# Side-chain changes in a minibinder against a PilZ domain protein

The site on this PilZ domain-containing protein from Rhodospirillales poses a problem of mixed chemistry. A binder must cover hydrophobic side chains on a helix and several strands while accommodating the charged residues among them, which are costly to bury without a partner.

Target sequence: MIKNLLDKLFGKKEIRREGREFGVIGTVAVNNIDYSLDNWSSSGYAITGYDGPLRRGDHVDIHFRLELDGGALEFDCKSIIVRIEPDKETMAGVFVEMSPETRILIANYFDS

Starting 79-residue minibinder: QRKRYRWLIFKLESKEEAREIIEELLEIAEEEPIEVDGKYYFSFEGEDGDYLITADKEPVDDPDYGPSAYLVEILIKEN

A model of the two together, with the target as the first chain:
């Protein structure tokens, strides 16, 4: 049970909800197949409709695209898969080995 | 569209507390956690939804929580 862990954590004061975006329009291409972006942060992403063969701990190259007014935030990155929920068709991954240029792109987006 | 997520971030008081939290998560984990860049990623199913918990093993410099912080992030996709 995680109830004891949650009780320990809820005794803390600092709860922040910035830096992760939900309800966005975008895609993540995994093995050249586009999946709908569900939420993301500067460290990772989650997609829906995933029924592919990858598993937790797998490494994959991805193409990330977030739709913006008048353009897109787009980049290629390596990713490690941290969660797969086959019955809900969801997958979550983290960005790894991110280029300095991409790090700046993302930082500027969240600072705006 | 209606959000179905709960998202919480907690700042831990010390490296010792971070170790304790990680040990508790290791005891309840359904699968071995994934470690990336000094963070552990734990996933499991709860009665209220699916949990992804990120715990800092190594300190991070956070714009809001300050330098050398240890954070726990809890993302719950509600049923």
């Amino acid at each position: 049970m995680i109830k004891n862990l949650l009780d320990k954590l809820f005794g803390k004061k600092e709860i922040r909800r910035e830096g992760r975006e939900f309800g966005v329009i975008g895609t993540v291409a995994v093995n050249n197949i586009d999946y709908s972006l569900d939420n993301w942060s500067s460290s990772g992403y989650a997609i829906t409709g995933y029924d592919g063969p990858l598993r937790r701990g797998d490494h994959v190259d991805i193409h990330f695209r977030l739709e913006l007014d008048g353009g897109a935030l787009e980049f290629d990155c390596k990713s490690i898969i941290v969660r797969i929920e086959p019955d809900k068709e969801t997958m979550a991954g983290v960005f790894v080995e991110m280029s300095p240029e991409t790090r700046i792109l993302i930082a500027n987006y969240f600072d705006s | 569209q209606r959000k179905r997520y709960r998202w919480l971030i907690f700042k831990l008081e010390s490296k010792e507390e971070a170790r304790e939290i990680i040990e508790e998560l290791l005891e309840i984990a359904e699968e071995e956690p994934i470690e990336v860049d000094g963070k552990y990623y734990f996933s499991f199913e709860g009665e209220d939804g699916d949990y992804l918990i990120t715990a800092d093993k190594e300190p991070v410099d956070d714009p809001d929580y300050g330098p050398s912080a240890y954070l726990v992030e809890i993302l719950i996709k509600e049923n």

All structures and outcomes here are computed, with no laboratory measurement behind them. Every change is made in the binder, and each variant is compared with the baseline, the best design up to that point.

## 1. I28L + L71F

I28L + L71F appears to improve predicted binding. Helix position 28 packs against target M1 and I2 with either side chain. Strand position 71 has no stable contact as leucine but reaches target I15 as phenylalanine. The added hydrophobic contact may explain the gain, although neither change is tested alone. Both enter the baseline.

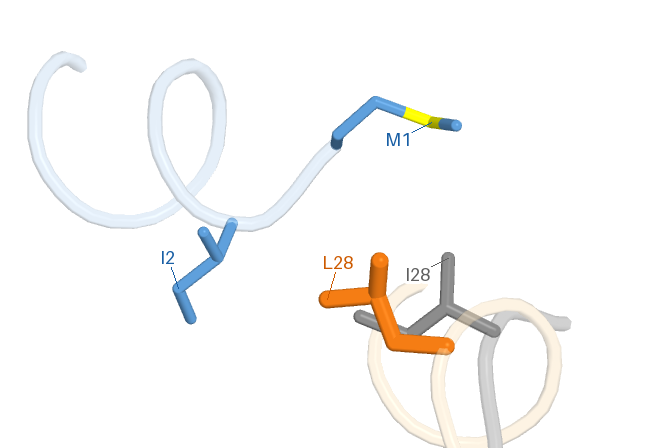
I28L beside target M1 and I2, with the old side chain gray, the new one orange and target residues blue. These views use one predicted model apiece and draw its polar contacts as dashes; the text goes by what most predictions agree on, which may be fewer bonds.

## 2. E31K

E31K gives a much worse predicted binder. Binder loop residue E31 rests against target R56 and forms a salt bridge with it, whereas the lysine variant cannot be placed reliably on the target. Turning attraction into repulsion is the likely cause, and E31 stays.

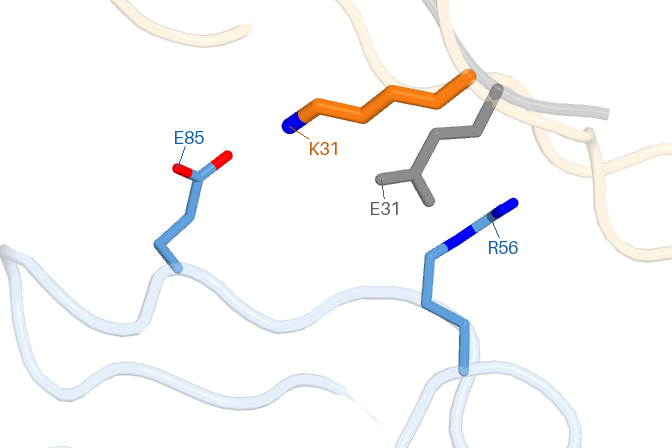
E31K laid onto the earlier design's pose, with target R56 and E85.

## 3. I34F

For predicted binding, I34F is strongly detrimental. Binder strand residue I34 packs against target R56 and V82, and with phenylalanine no dependable binding mode emerges. The ring is probably too bulky for this spot, and the change is discarded.

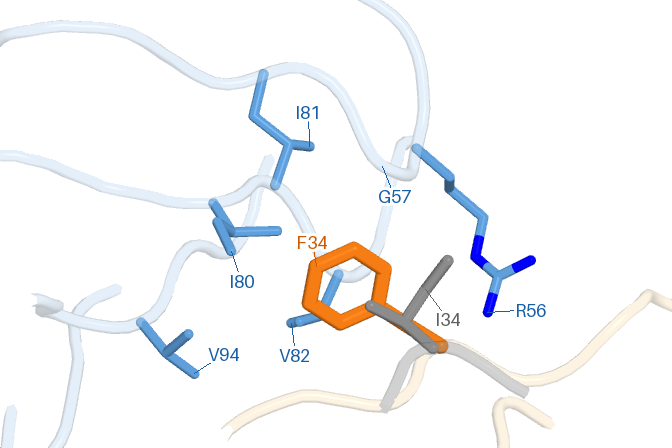
I34F laid onto the earlier design's pose, with target R56, G57, I80, I81, V82 and V94.

## 4. D62N + L75A

The computed effect of D62N + L75A is a large decrease in binding. In the baseline, loop residue D62 pairs with target R16, and strand residue L75 covers target R20 and F22. The variant's placement is uncertain. Losing the charge, the hydrophobic bulk or both could be responsible, and neither change is kept.

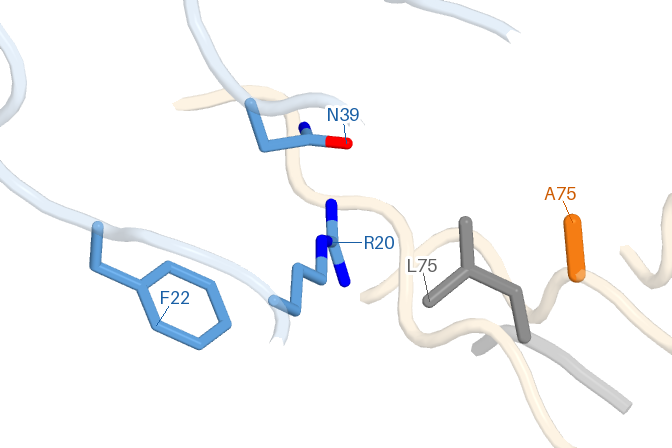
L75A with target R20, F22 and N39.

## 5. K77R

K77R is expected to improve binding greatly. The lysine on this binder strand only grazes target D38 and T90, whereas arginine forms a salt bridge with target E85. Its longer reach and broad guanidinium group probably make the difference, since the charge is the same. R77 joins the baseline.

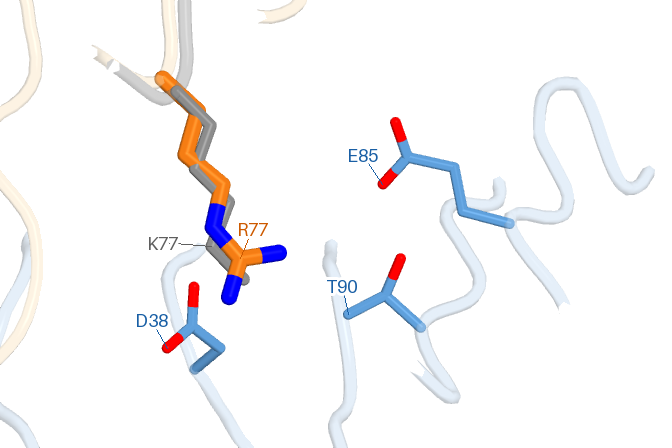
K77R with target D38, E85 and T90.

## 6. L8F + I9E

Modelling suggests that L8F + I9E has little effect on recognition of the target. On the binder's first strand, E9 keeps the backbone hydrogen bond to target I15 and adds a salt bridge and a hydrogen bond to target R17. F8 still touches target F10 but loses the leucine's contact with target E14. Gain and loss may cancel, and the baseline stands.

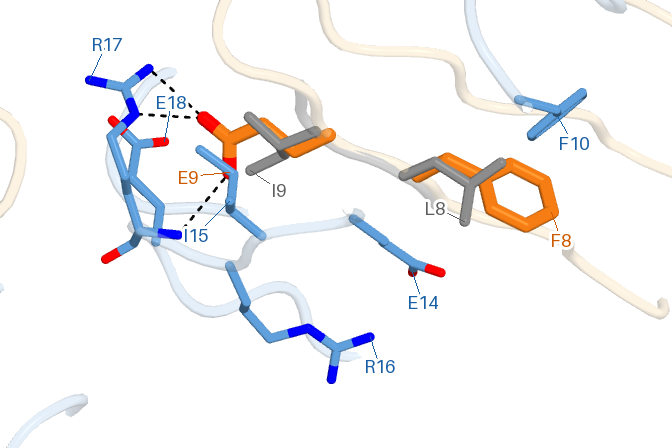
I9E + L8F with target F10, E14, I15, R16, R17 and E18.

## 7. D37E + L52D

D37E + L52D appears to strengthen predicted binding. Both original residues make only marginal contact. The longer E37, in a binder loop, packs against target V96 and hydrogen-bonds to the backbone of target E97. On a strand, D52 forms a salt bridge with target R83. Either could account for the gain, and both are carried forward.

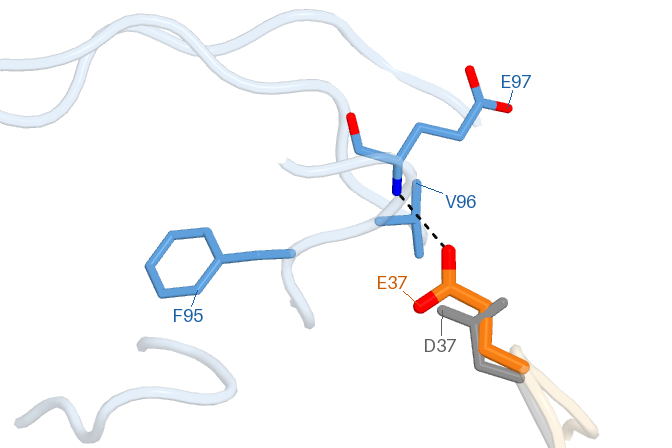
D37E with target F95, V96 and E97.

## 8. I9V + S43D

I9V + S43D yields a worse predicted binder. Strand residue V9 keeps the isoleucine's contacts with target I15 and R17. D43, like the serine, only brushes target R83 and forms no salt bridge. Reduced hydrophobic surface or an unpaired charge might matter, but the contacts give no clear explanation. The pair is dropped.

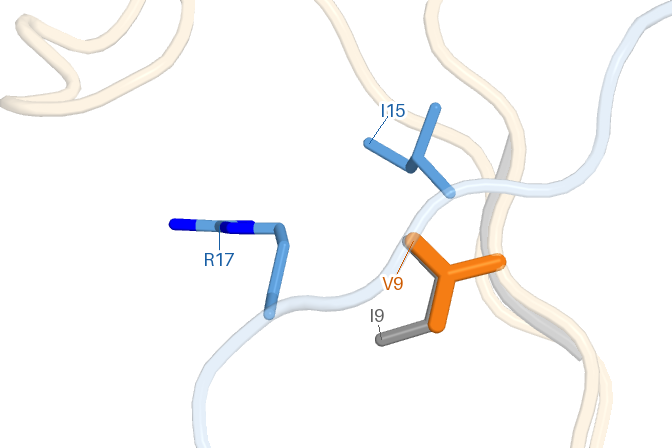
I9V with target I15 and R17.

## 9. Y5R + I34F

For modelled binding, Y5R + I34F is highly detrimental. Strand residue R5 still packs against target F22 and replaces the tyrosine's hydrogen bond to target D38 with a salt bridge. F34 extends to target G57, while nearby binder V36 loses contact with target V94, consistent with crowding. I34F alone is damaging in variant 3, so the effect of Y5R remains unknown. Neither is retained.

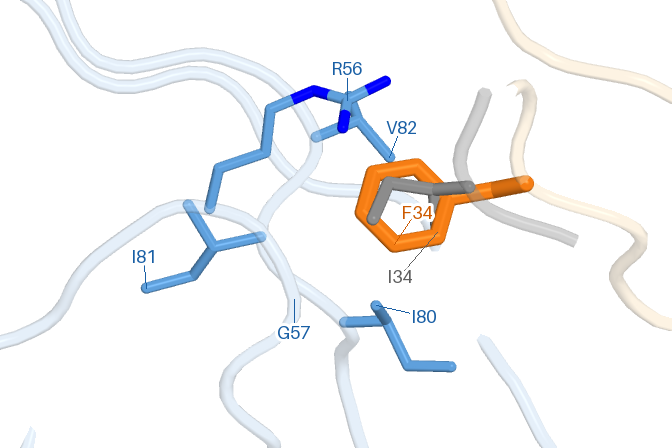
I34F with target R56, G57, I80, I81 and V82.

## 10. E47D + D50S

The predicted change in binding for E47D + D50S is negligible. Shortening binder loop residue 47 removes a faint contact with target M1. At strand position 50, serine gives up a salt bridge with target K88 but also removes a negative charge close to target E85. These effects may offset each other, and the baseline is unchanged.

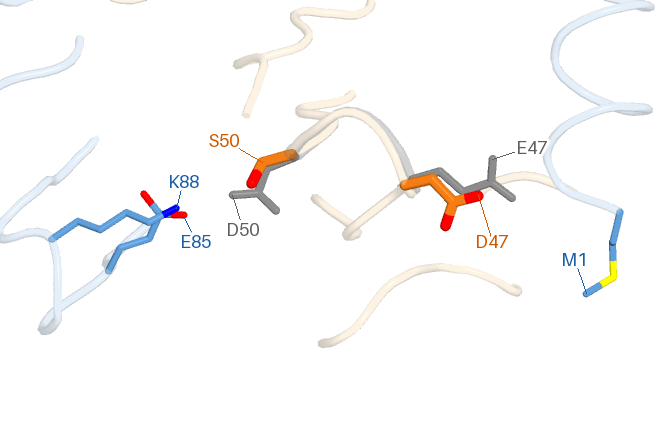
D50S + E47D with target M1, E85 and K88.

## 11. D52E + R77I

D52E + R77I is expected to weaken binding. Binder E52 preserves the salt bridge with target R83. Isoleucine at 77 relieves the arginine's proximity to positive target R83 and K88, but forfeits the salt bridge with target E85. Given variant 5, that loss is the likelier cause. D52 and R77 remain.

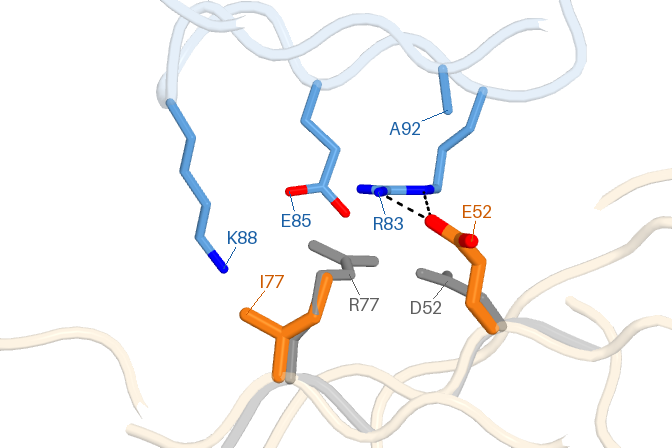
R77I + D52E with target R83, E85, K88 and A92.

## 12. F10L + F71Y

Modelling suggests that F10L + F71Y hinders recognition of the target. The binder's strand residue F10 contacts target F10, K13 and E14, whereas leucine touches target L9 and E14. Y71 keeps target I15 but loses target R17. A smaller side chain at 10 or an added hydroxyl at 71 may fit less closely, and both phenylalanines stay.

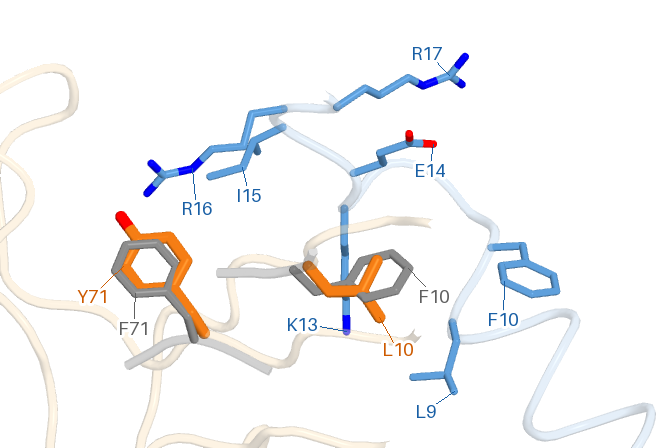
F10L + F71Y with target L9, F10, K13, E14, I15, R16 and R17.

## 13. F10L + D62K

F10L + D62K appears to impair predicted binding severely. Binder L10 now contacts only target L9. Binder D62 pairs with target R17 in this baseline, and lysine switches to target E18. The drop exceeds that of variant 12, which hints that the new salt bridge poorly compensates for a positive charge near the target's arginines. The variant is set aside.

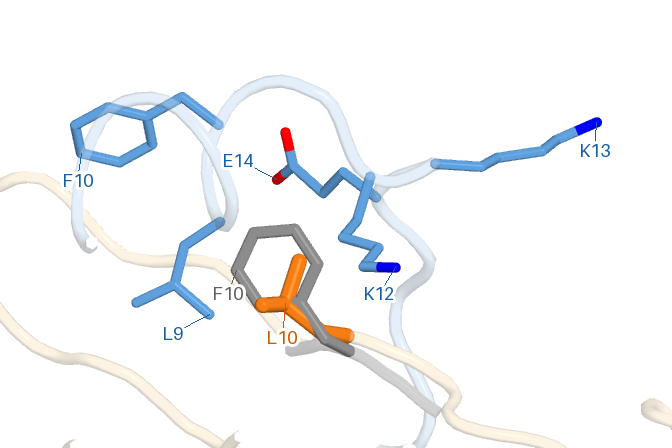
F10L with target L9, F10, K12, K13 and E14.

## 14. I9E + I34V

I9E + I34V produces a better predicted binder. As in variant 6, binder E9 keeps its backbone pairing with target I15 and gains a salt bridge and a backbone-directed hydrogen bond to target R17. The smaller V34 still packs against target R56 and V82. The glutamate may pay off now that L8 is intact, or valine may simply fit better. Both enter the baseline.

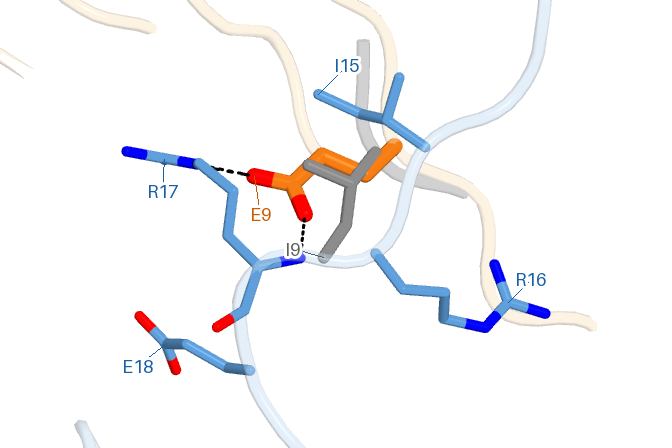
I9E with target I15, R16, R17 and E18.

## 15. S43A + D62S

For predicted binding, S43A + D62S is very unfavorable, and the variant has no well-defined position on the target. Binder S43 has only a glancing contact with target R83, while D62 holds a salt bridge with target R17. Every variant lacking D62 falls sharply, which implicates its charge, although it is never changed alone. The baseline holds.

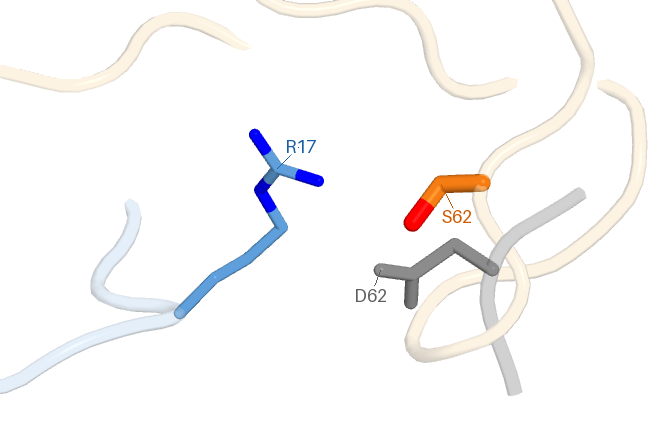
D62S laid onto the earlier design's pose, with target R17.

## 16. E24Q + F71M

The computed effect of E24Q + F71M is a decrease in binding. On the binder helix, Q24 still touches target L5 but loses the salt bridge with target K8. M71 loses the ring's packing against target I15 and R17, and binder E9 loses some of its contacts with those same residues. Either change could contribute, and neither is kept.

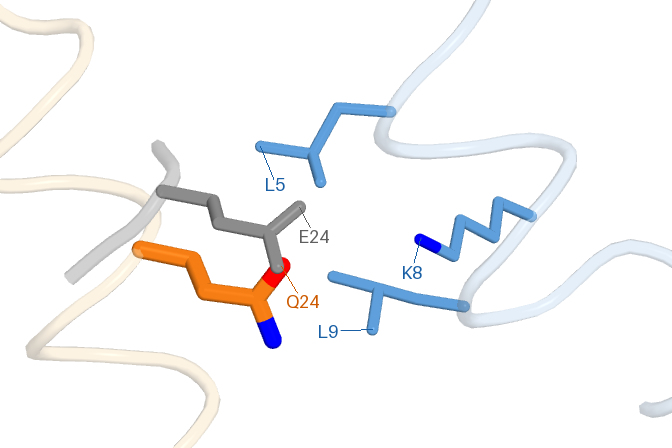
E24Q with target L5, K8 and L9.

## What the predictions favor

The best design is variant 14, which carries I9E + I28L + V34 in place of I34 + D37E + L52D + L71F + K77R. Its interface is confidently modelled, and it is predicted to bind far better than the starting design.

Final sequence: QRKRYRWLEFKLESKEEAREIIEELLELAEEEPVEVEGKYYFSFEGEDGDYDITADKEPVDDPDYGPSAYFVEILIREN

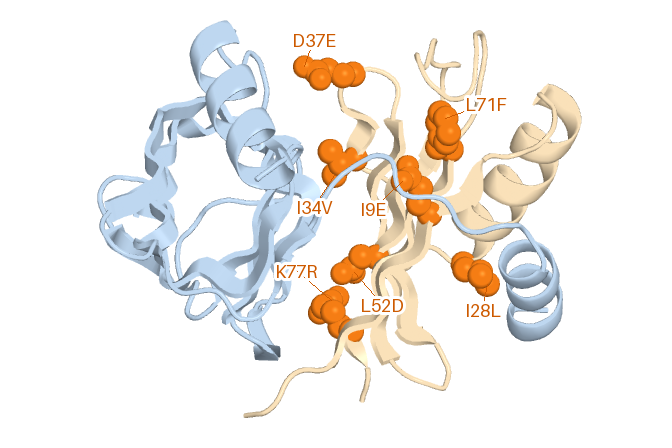
The final complex, with the target pale blue, the binder pale orange and side chains that differ from the start as orange spheres.

The predictions favor acidic side chains facing the target's arginines: binder E31 against R56, D52 against R83, and E9 and D62 against R17. In the other direction, binder position 77 favors arginine, which reaches target E85. The single changes at 31 and 77 give the firmest evidence on charge.

The favored hydrophobic contacts depend on size. Binder position 34 suits valine or isoleucine against target R56 and V82. Phenylalanine is the preferred residue at binder 10, against target L9 and F10, and at 71, against target I15 and R17, although both preferences rest on paired changes. Binder L25 and L28 cover the target's N-terminal helix, and Y5 and L75 cover target F22.

The features to avoid are a positive charge at binder position 31, a bulky ring at 34 and, probably, loss of the acid at 62 or the arginine at 77. Positions 47 and 50 appear more tolerant. A new salt bridge alone does not ensure better predicted binding, particularly when it displaces an existing one or comes with disturbed packing.